Biochemist: The target is the phage gp6-like head-tail connector protein from Sphingobium, or possibly one domain of it: MAALVDLDEMKIQLRMLSGDFDAEINTWITTAHARIVRHIKATDEAIAEMSEIDRAALKVAEILAVKALFEGDKDAPMTGAVLTVLHDFRDPSMA

The starting design is a 72-residue minibinder: SPPLTAEQVEQLRNTLKLYRRMAPDDPDGGKPLLSALKHMPASAAREEARRRIRAATTDEERIRAFEDFINQ

What does the site look like?

Structural biologist: The target offers a loop carrying Arg15, Met16, Leu17, Asp20 and Phe21, alongside helical residues including Leu14, Glu24, Trp28, Phe70 and Glu71. The binder's first helix sets Leu18 among the aromatic rings, while its second lies against the loop. All structures and outcomes here are computed, not measured. Each variant is compared with its parent, the best design so far.

Biochemist: I'm curious whether T15V, M22R and H39Q together leave the target bound more firmly.

Structural biologist: Yes, more firmly by prediction, so this becomes the parent. In the binder's loop, Arg22 keeps methionine's contact with target Phe21, makes a salt bridge with Glu24 and hydrogen-bonds to the Asp20 backbone. Binder Val15 rests on target Met16, which threonine only grazed, and Gln39 replaces histidine against target Leu17. Arginine seems suited to this acidic patch, but the credit cannot be divided.

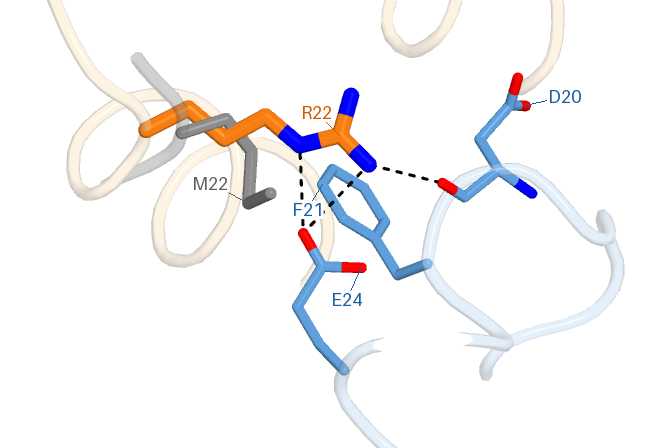
M22R beside target Asp20, Phe21 and Glu24, with the old side chain gray, the new one orange and target residues blue. Dashes in these pictures mark polar contacts in a single prediction; the text follows the consensus of the predictions, so the two can differ.

Biochemist: Rate P32R, in the second helix, as positive, negative or null for affinity.

Structural biologist: Strongly negative, the prediction says. Binder Pro32 fits against target Asp20 and Phe21, whereas the variant has no reliable placement. A long, flexible side chain may be a poor replacement for that compact ring.

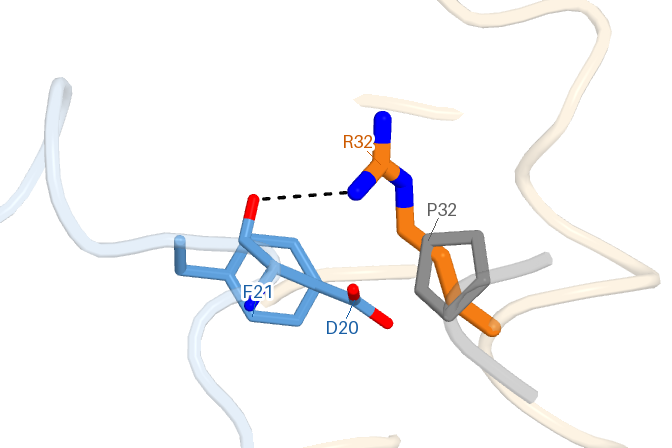
P32R beside target Asp20 and Phe21.

Biochemist: Will the target be bound less tightly after L18K, P32S and Q39I?

Structural biologist: Yes, far less tightly as modelled, with no convincing complex. In the parent, Leu18 touches target Met16, Phe21, Trp28 and Phe70. Burying lysine's charge there is probably costly, though the other substitutions may contribute.

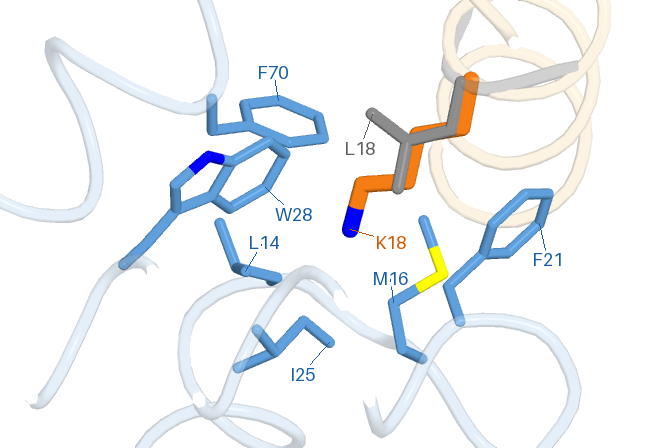
L18K laid onto the parent's pose, among target Met16, Phe21, Trp28 and Phe70.

Biochemist: Do E7K, E10D and R21V, all in the first helix, undermine what the parent does well?

Structural biologist: Yes, they are predicted to undermine it badly, leaving the binding geometry uncertain. The parent's Glu7 and Glu10 form salt bridges with target Arg15, and its Arg21 hydrogen-bonds to the backbone of target Leu69 and Phe70. Reversing a charge, shortening an acid and removing a donor could each hurt.

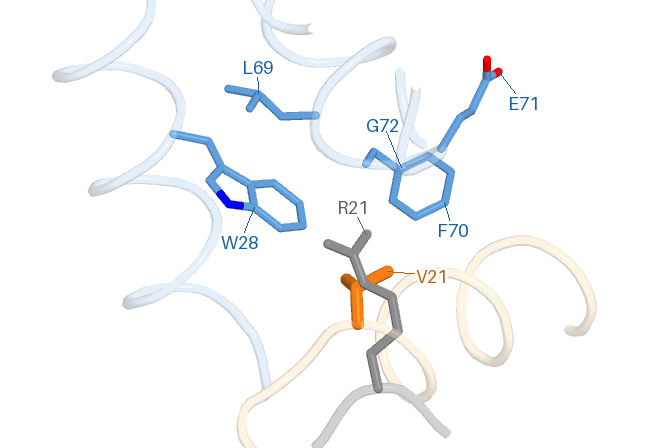
R21V near target Trp28, Leu69, Phe70 and Glu71.

Biochemist: Is binding diminished in the Q39L variant?

Structural biologist: No, predicted binding is about the same, and the parent stays. Both side chains lean on target Leu17, so extra hydrophobicity apparently adds little there.

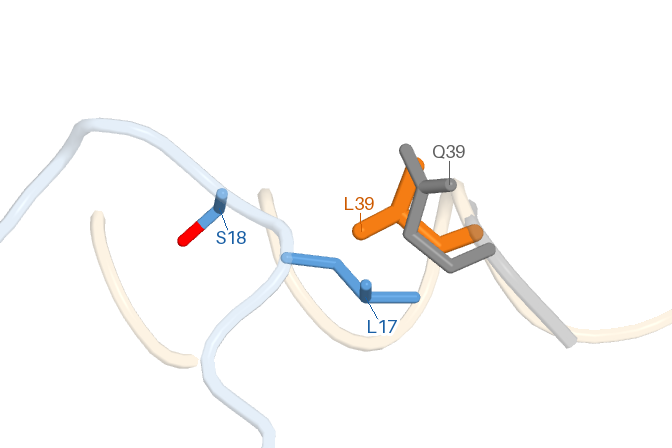
Q39L beside target Leu17 and Ser18.

Biochemist: I'd like your view on whether E10D, N14L and R21K give a firmer hold.

Structural biologist: No, the computed hold is much weaker. Binder Asp10 loses the salt bridge to target Arg15, and Lys21 loses arginine's bonds to the target backbone. The binder's new Leu14 still touches target Phe70 but cannot make asparagine's hydrogen bond to the backbone of target Leu14. Binder Lys17 trades its salt bridge with target Glu71 for a backbone bond, and some nearby packing goes. Keeping the charges is apparently not enough.

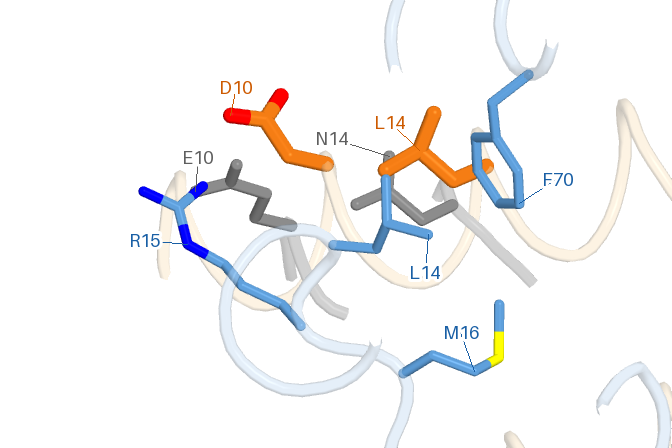
N14L and E10D near target Leu14, Arg15, Met16 and Phe70.

Biochemist: How would you rate Q11W for affinity: positive, negative or null?

Structural biologist: Positive by prediction, and it is carried forward. On the first helix, Gln11 touched target Leu17; Trp11 instead lies against Met16 and Phe70 and hydrogen-bonds to the target's Leu14 backbone. Binder Val15 gains target Phe21, and Gln39 gains bonds to the backbone of target Arg15 and Leu17. These gains seem to outweigh the loss of the binder's Glu10 salt bridge and Asn14 hydrogen bond.

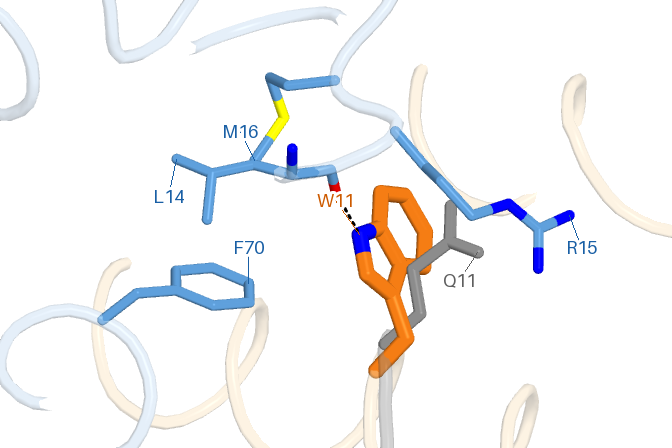
Q11W, with the old binder laid onto the new pose, near target Leu14, Arg15, Met16 and Phe70.

Biochemist: Will S35T loosen the grip on the target?

Structural biologist: No, the modelled grip is about equally tight, and the parent keeps Ser35. Either hydroxyl reaches from the second helix to hydrogen-bond with target Asp20.

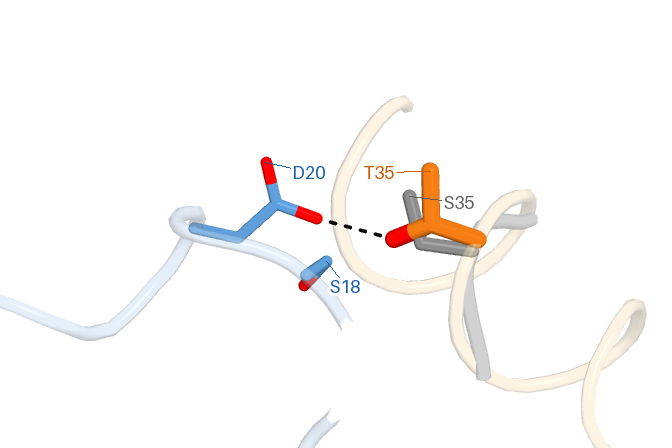
S35T beside target Ser18 and Asp20.

Biochemist: Does K17R undermine the parent's strengths?

Structural biologist: No, it is predicted to build on them, and it joins the parent. Binder Lys17 by now only brushes target Glu71, whereas Arg17 hydrogen-bonds to the backbone of target Phe70. The longer reach of its guanidinium group probably helps.

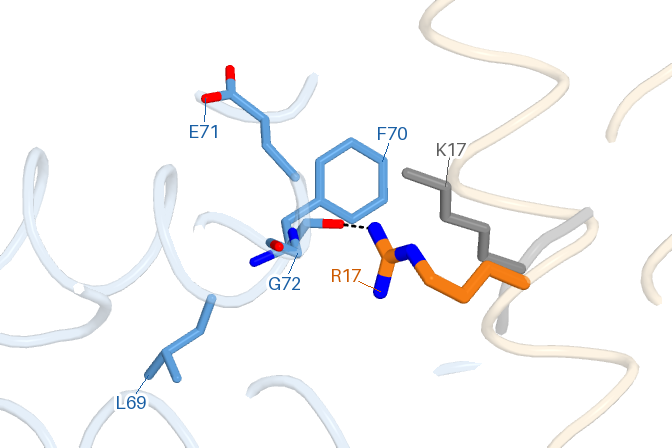
K17R near target Leu69, Phe70, Glu71 and Gly72.

Biochemist: On this parent, is binding diminished by P32R?

Structural biologist: Yes, predicted binding is diminished. Binder Arg32 keeps proline's packing partners and adds a bond to the target's Asp20 backbone and a salt bridge with Glu24. However, binder Arg22 loses its hold on target Asp20 and Phe21, suggesting that the arginines compete for one patch.

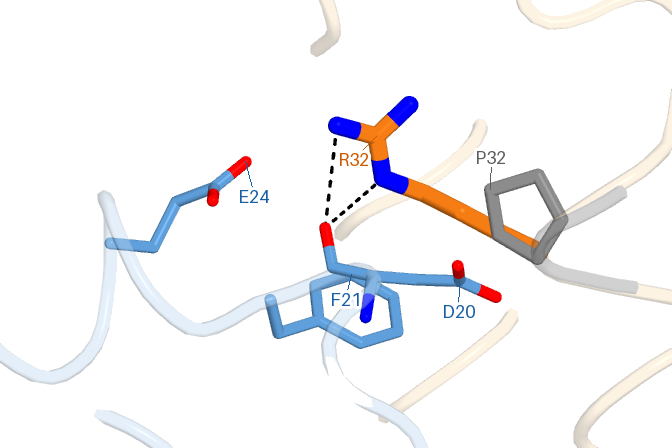
P32R beside target Asp20, Phe21 and Glu24.

Biochemist: I wonder whether R17A, L18Y and R22A leave the target more firmly bound.

Structural biologist: No, far less firmly by prediction, and no dependable arrangement emerges. The alanines cannot supply the arginines' polar bonds, and tyrosine may crowd the space leucine fills between target Phe21, Trp28 and Phe70. Their separate effects are unresolved.

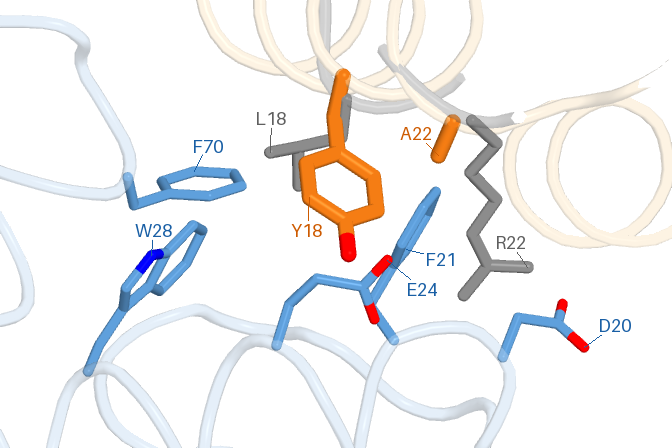
L18Y and R22A laid onto the parent's pose, near target Asp20, Phe21, Glu24, Trp28 and Phe70.

Biochemist: Is R17E positive, negative or null for affinity?

Structural biologist: Most likely very negative, as computed; the binder cannot be placed with any certainty. Glutamate cannot donate arginine's hydrogen bond to the target's Phe70 backbone, and nearby target Glu71 may repel it.

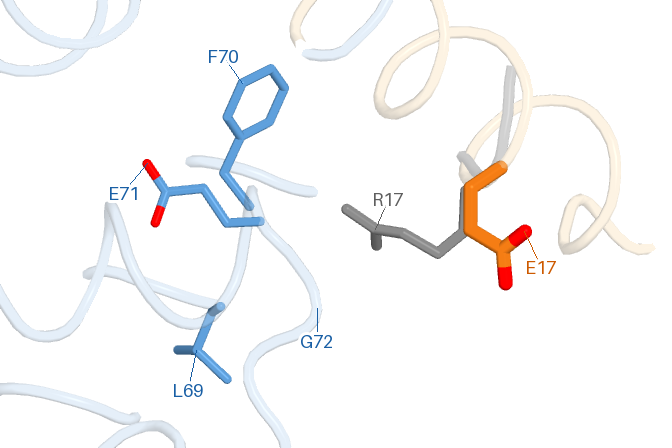
R17E laid onto the parent's pose, near target Leu69, Phe70, Glu71 and Gly72.

Biochemist: Will the target be held less tightly after V15W?

Structural biologist: Yes, much less tightly in the model. Binder Trp15 keeps valine's contact with target Phe21 and adds Met16, so the contacts don't explain the drop. Its bulk may strain the fit of the first helix.

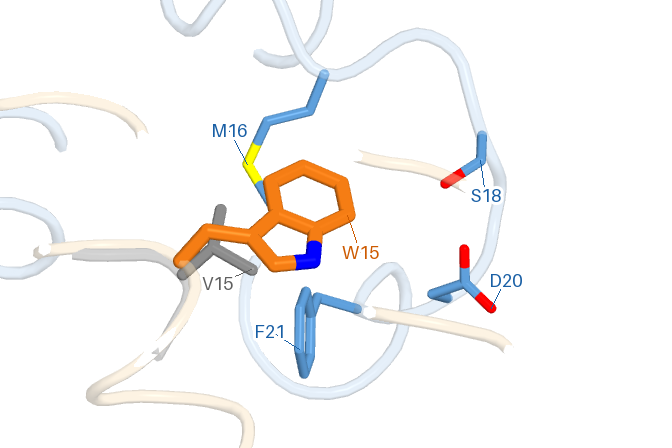
V15W near target Met16, Ser18, Asp20 and Phe21.

Biochemist: Does Q39H undercut what the parent already achieves?

Structural biologist: Yes, severely, according to the prediction. Histidine still touches target Leu17 but loses glutamine's bonds to the Arg15 and Leu17 backbone, and a new contact between binder Trp11 and target Arg15 does not compensate. Those bonds appeared only with Trp11, which may be why leucine was tolerated here earlier.

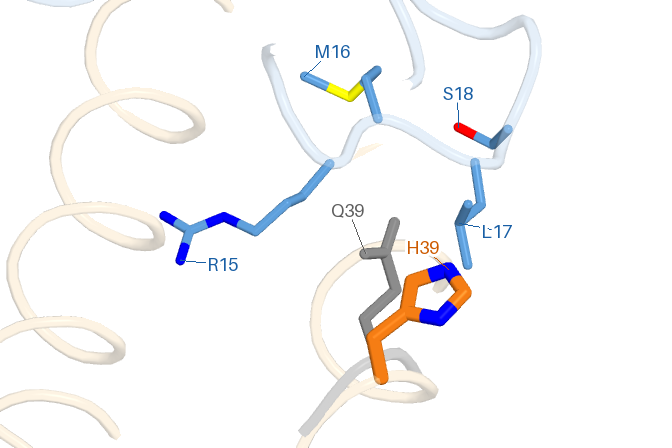
Q39H beside target Arg15, Met16, Leu17 and Ser18.

Biochemist: Is binding diminished in the variant with W11Q, V15T and R22M?

Structural biologist: Yes, it is expected to fall sharply, and there is no trustworthy pose. Restoring these starting residues removes the indole against target Met16 and Phe70, puts a hydroxyl near Phe21 and takes away the charge facing Glu24. Any of these could matter.

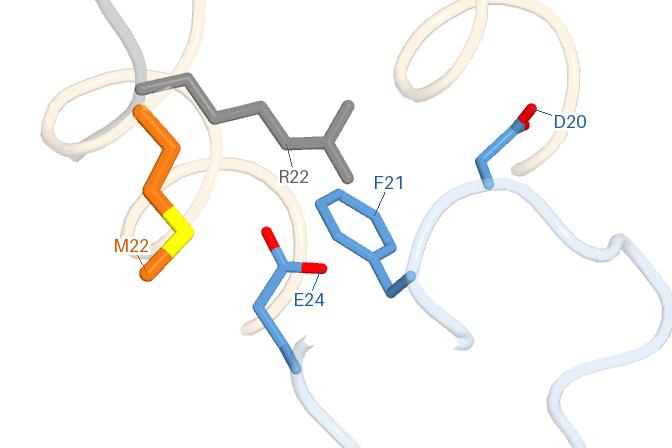
R22M laid onto the parent's pose, beside target Asp20, Phe21 and Glu24.

Biochemist: I'm curious whether P32M secures the target more firmly than the parent does.

Structural biologist: No, far less firmly as modelled, with no well-defined complex. Since uncharged methionine also fares poorly, arginine's charge is unlikely to be the whole problem. Proline's compact shape or rigidity probably suits target Asp20 and Phe21.

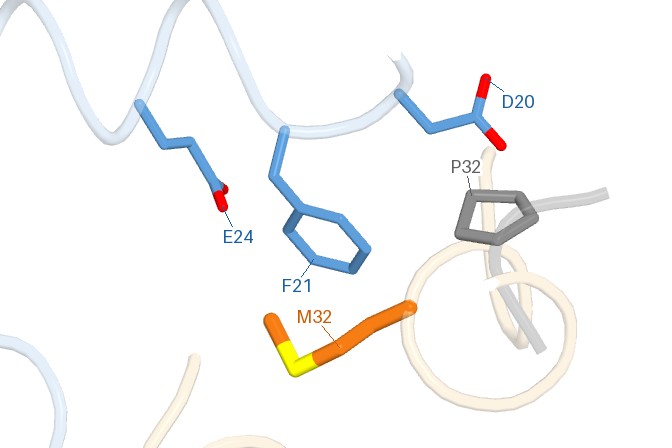
P32M beside target Asp20, Phe21 and Glu24.

Biochemist: Rate W11M for affinity: positive, negative or null.

Structural biologist: Negative, by a wide predicted margin. Methionine only skims target Leu14 and Arg15, giving up tryptophan's packing and hydrogen bond. Binder Val15 shifts from target Phe21 to Met16, and binder Gln39 loses its backbone bonds, so the indole seems to help seat both helices.

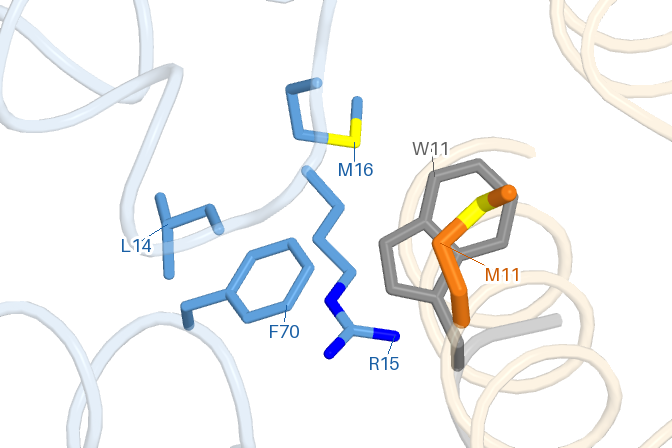
W11M near target Leu14, Arg15, Met16 and Phe70.

Biochemist: Which design is best overall?

Structural biologist: The one carrying Q11W, T15V, K17R, M22R and H39Q. It is predicted to bind far better than the start, with a confidently modelled interface: SPPLTAEQVEWLRNVLRLYRRRAPDDPDGGKPLLSALKQMPASAAREEARRRIRAATTDEERIRAFEDFINQ

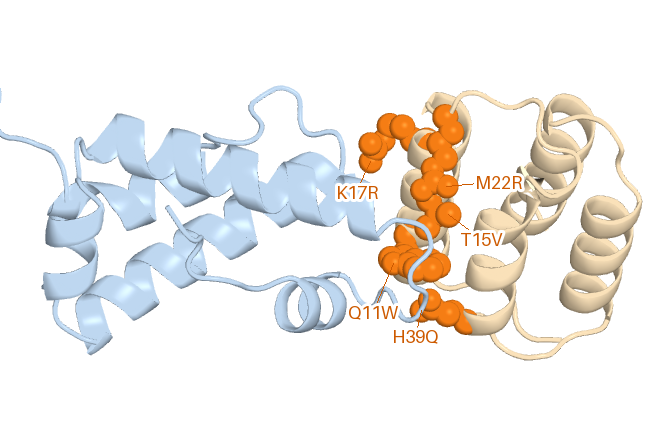
The final complex, with the target pale blue, the binder pale orange and side chains that differ from the start as orange spheres.

Biochemist: So what does this target want from a binder?

Structural biologist: The predictions favor a closely fitted hydrophobic center, with binder Trp11, Val15 and Leu18 covering target Met16, Phe21, Trp28 and Phe70. Around it they favor side chains that hydrogen-bond to the target's backbone: binder Trp11 to Leu14, Arg17 to Phe70, Arg22 to Asp20, and Gln39 to Arg15 and Leu17. The target's acids take complementary partners, with Glu24 meeting binder Arg22, and Asp20 meeting binder Lys31 and a serine or threonine at 35.

They also favor keeping proline at binder position 32, and avoiding methionine at 11, tryptophan at 15, glutamate at 17 and, once Trp11 is present, histidine at 39. Lysine or tyrosine at 18 looks risky too, though that evidence comes only from combined substitutions.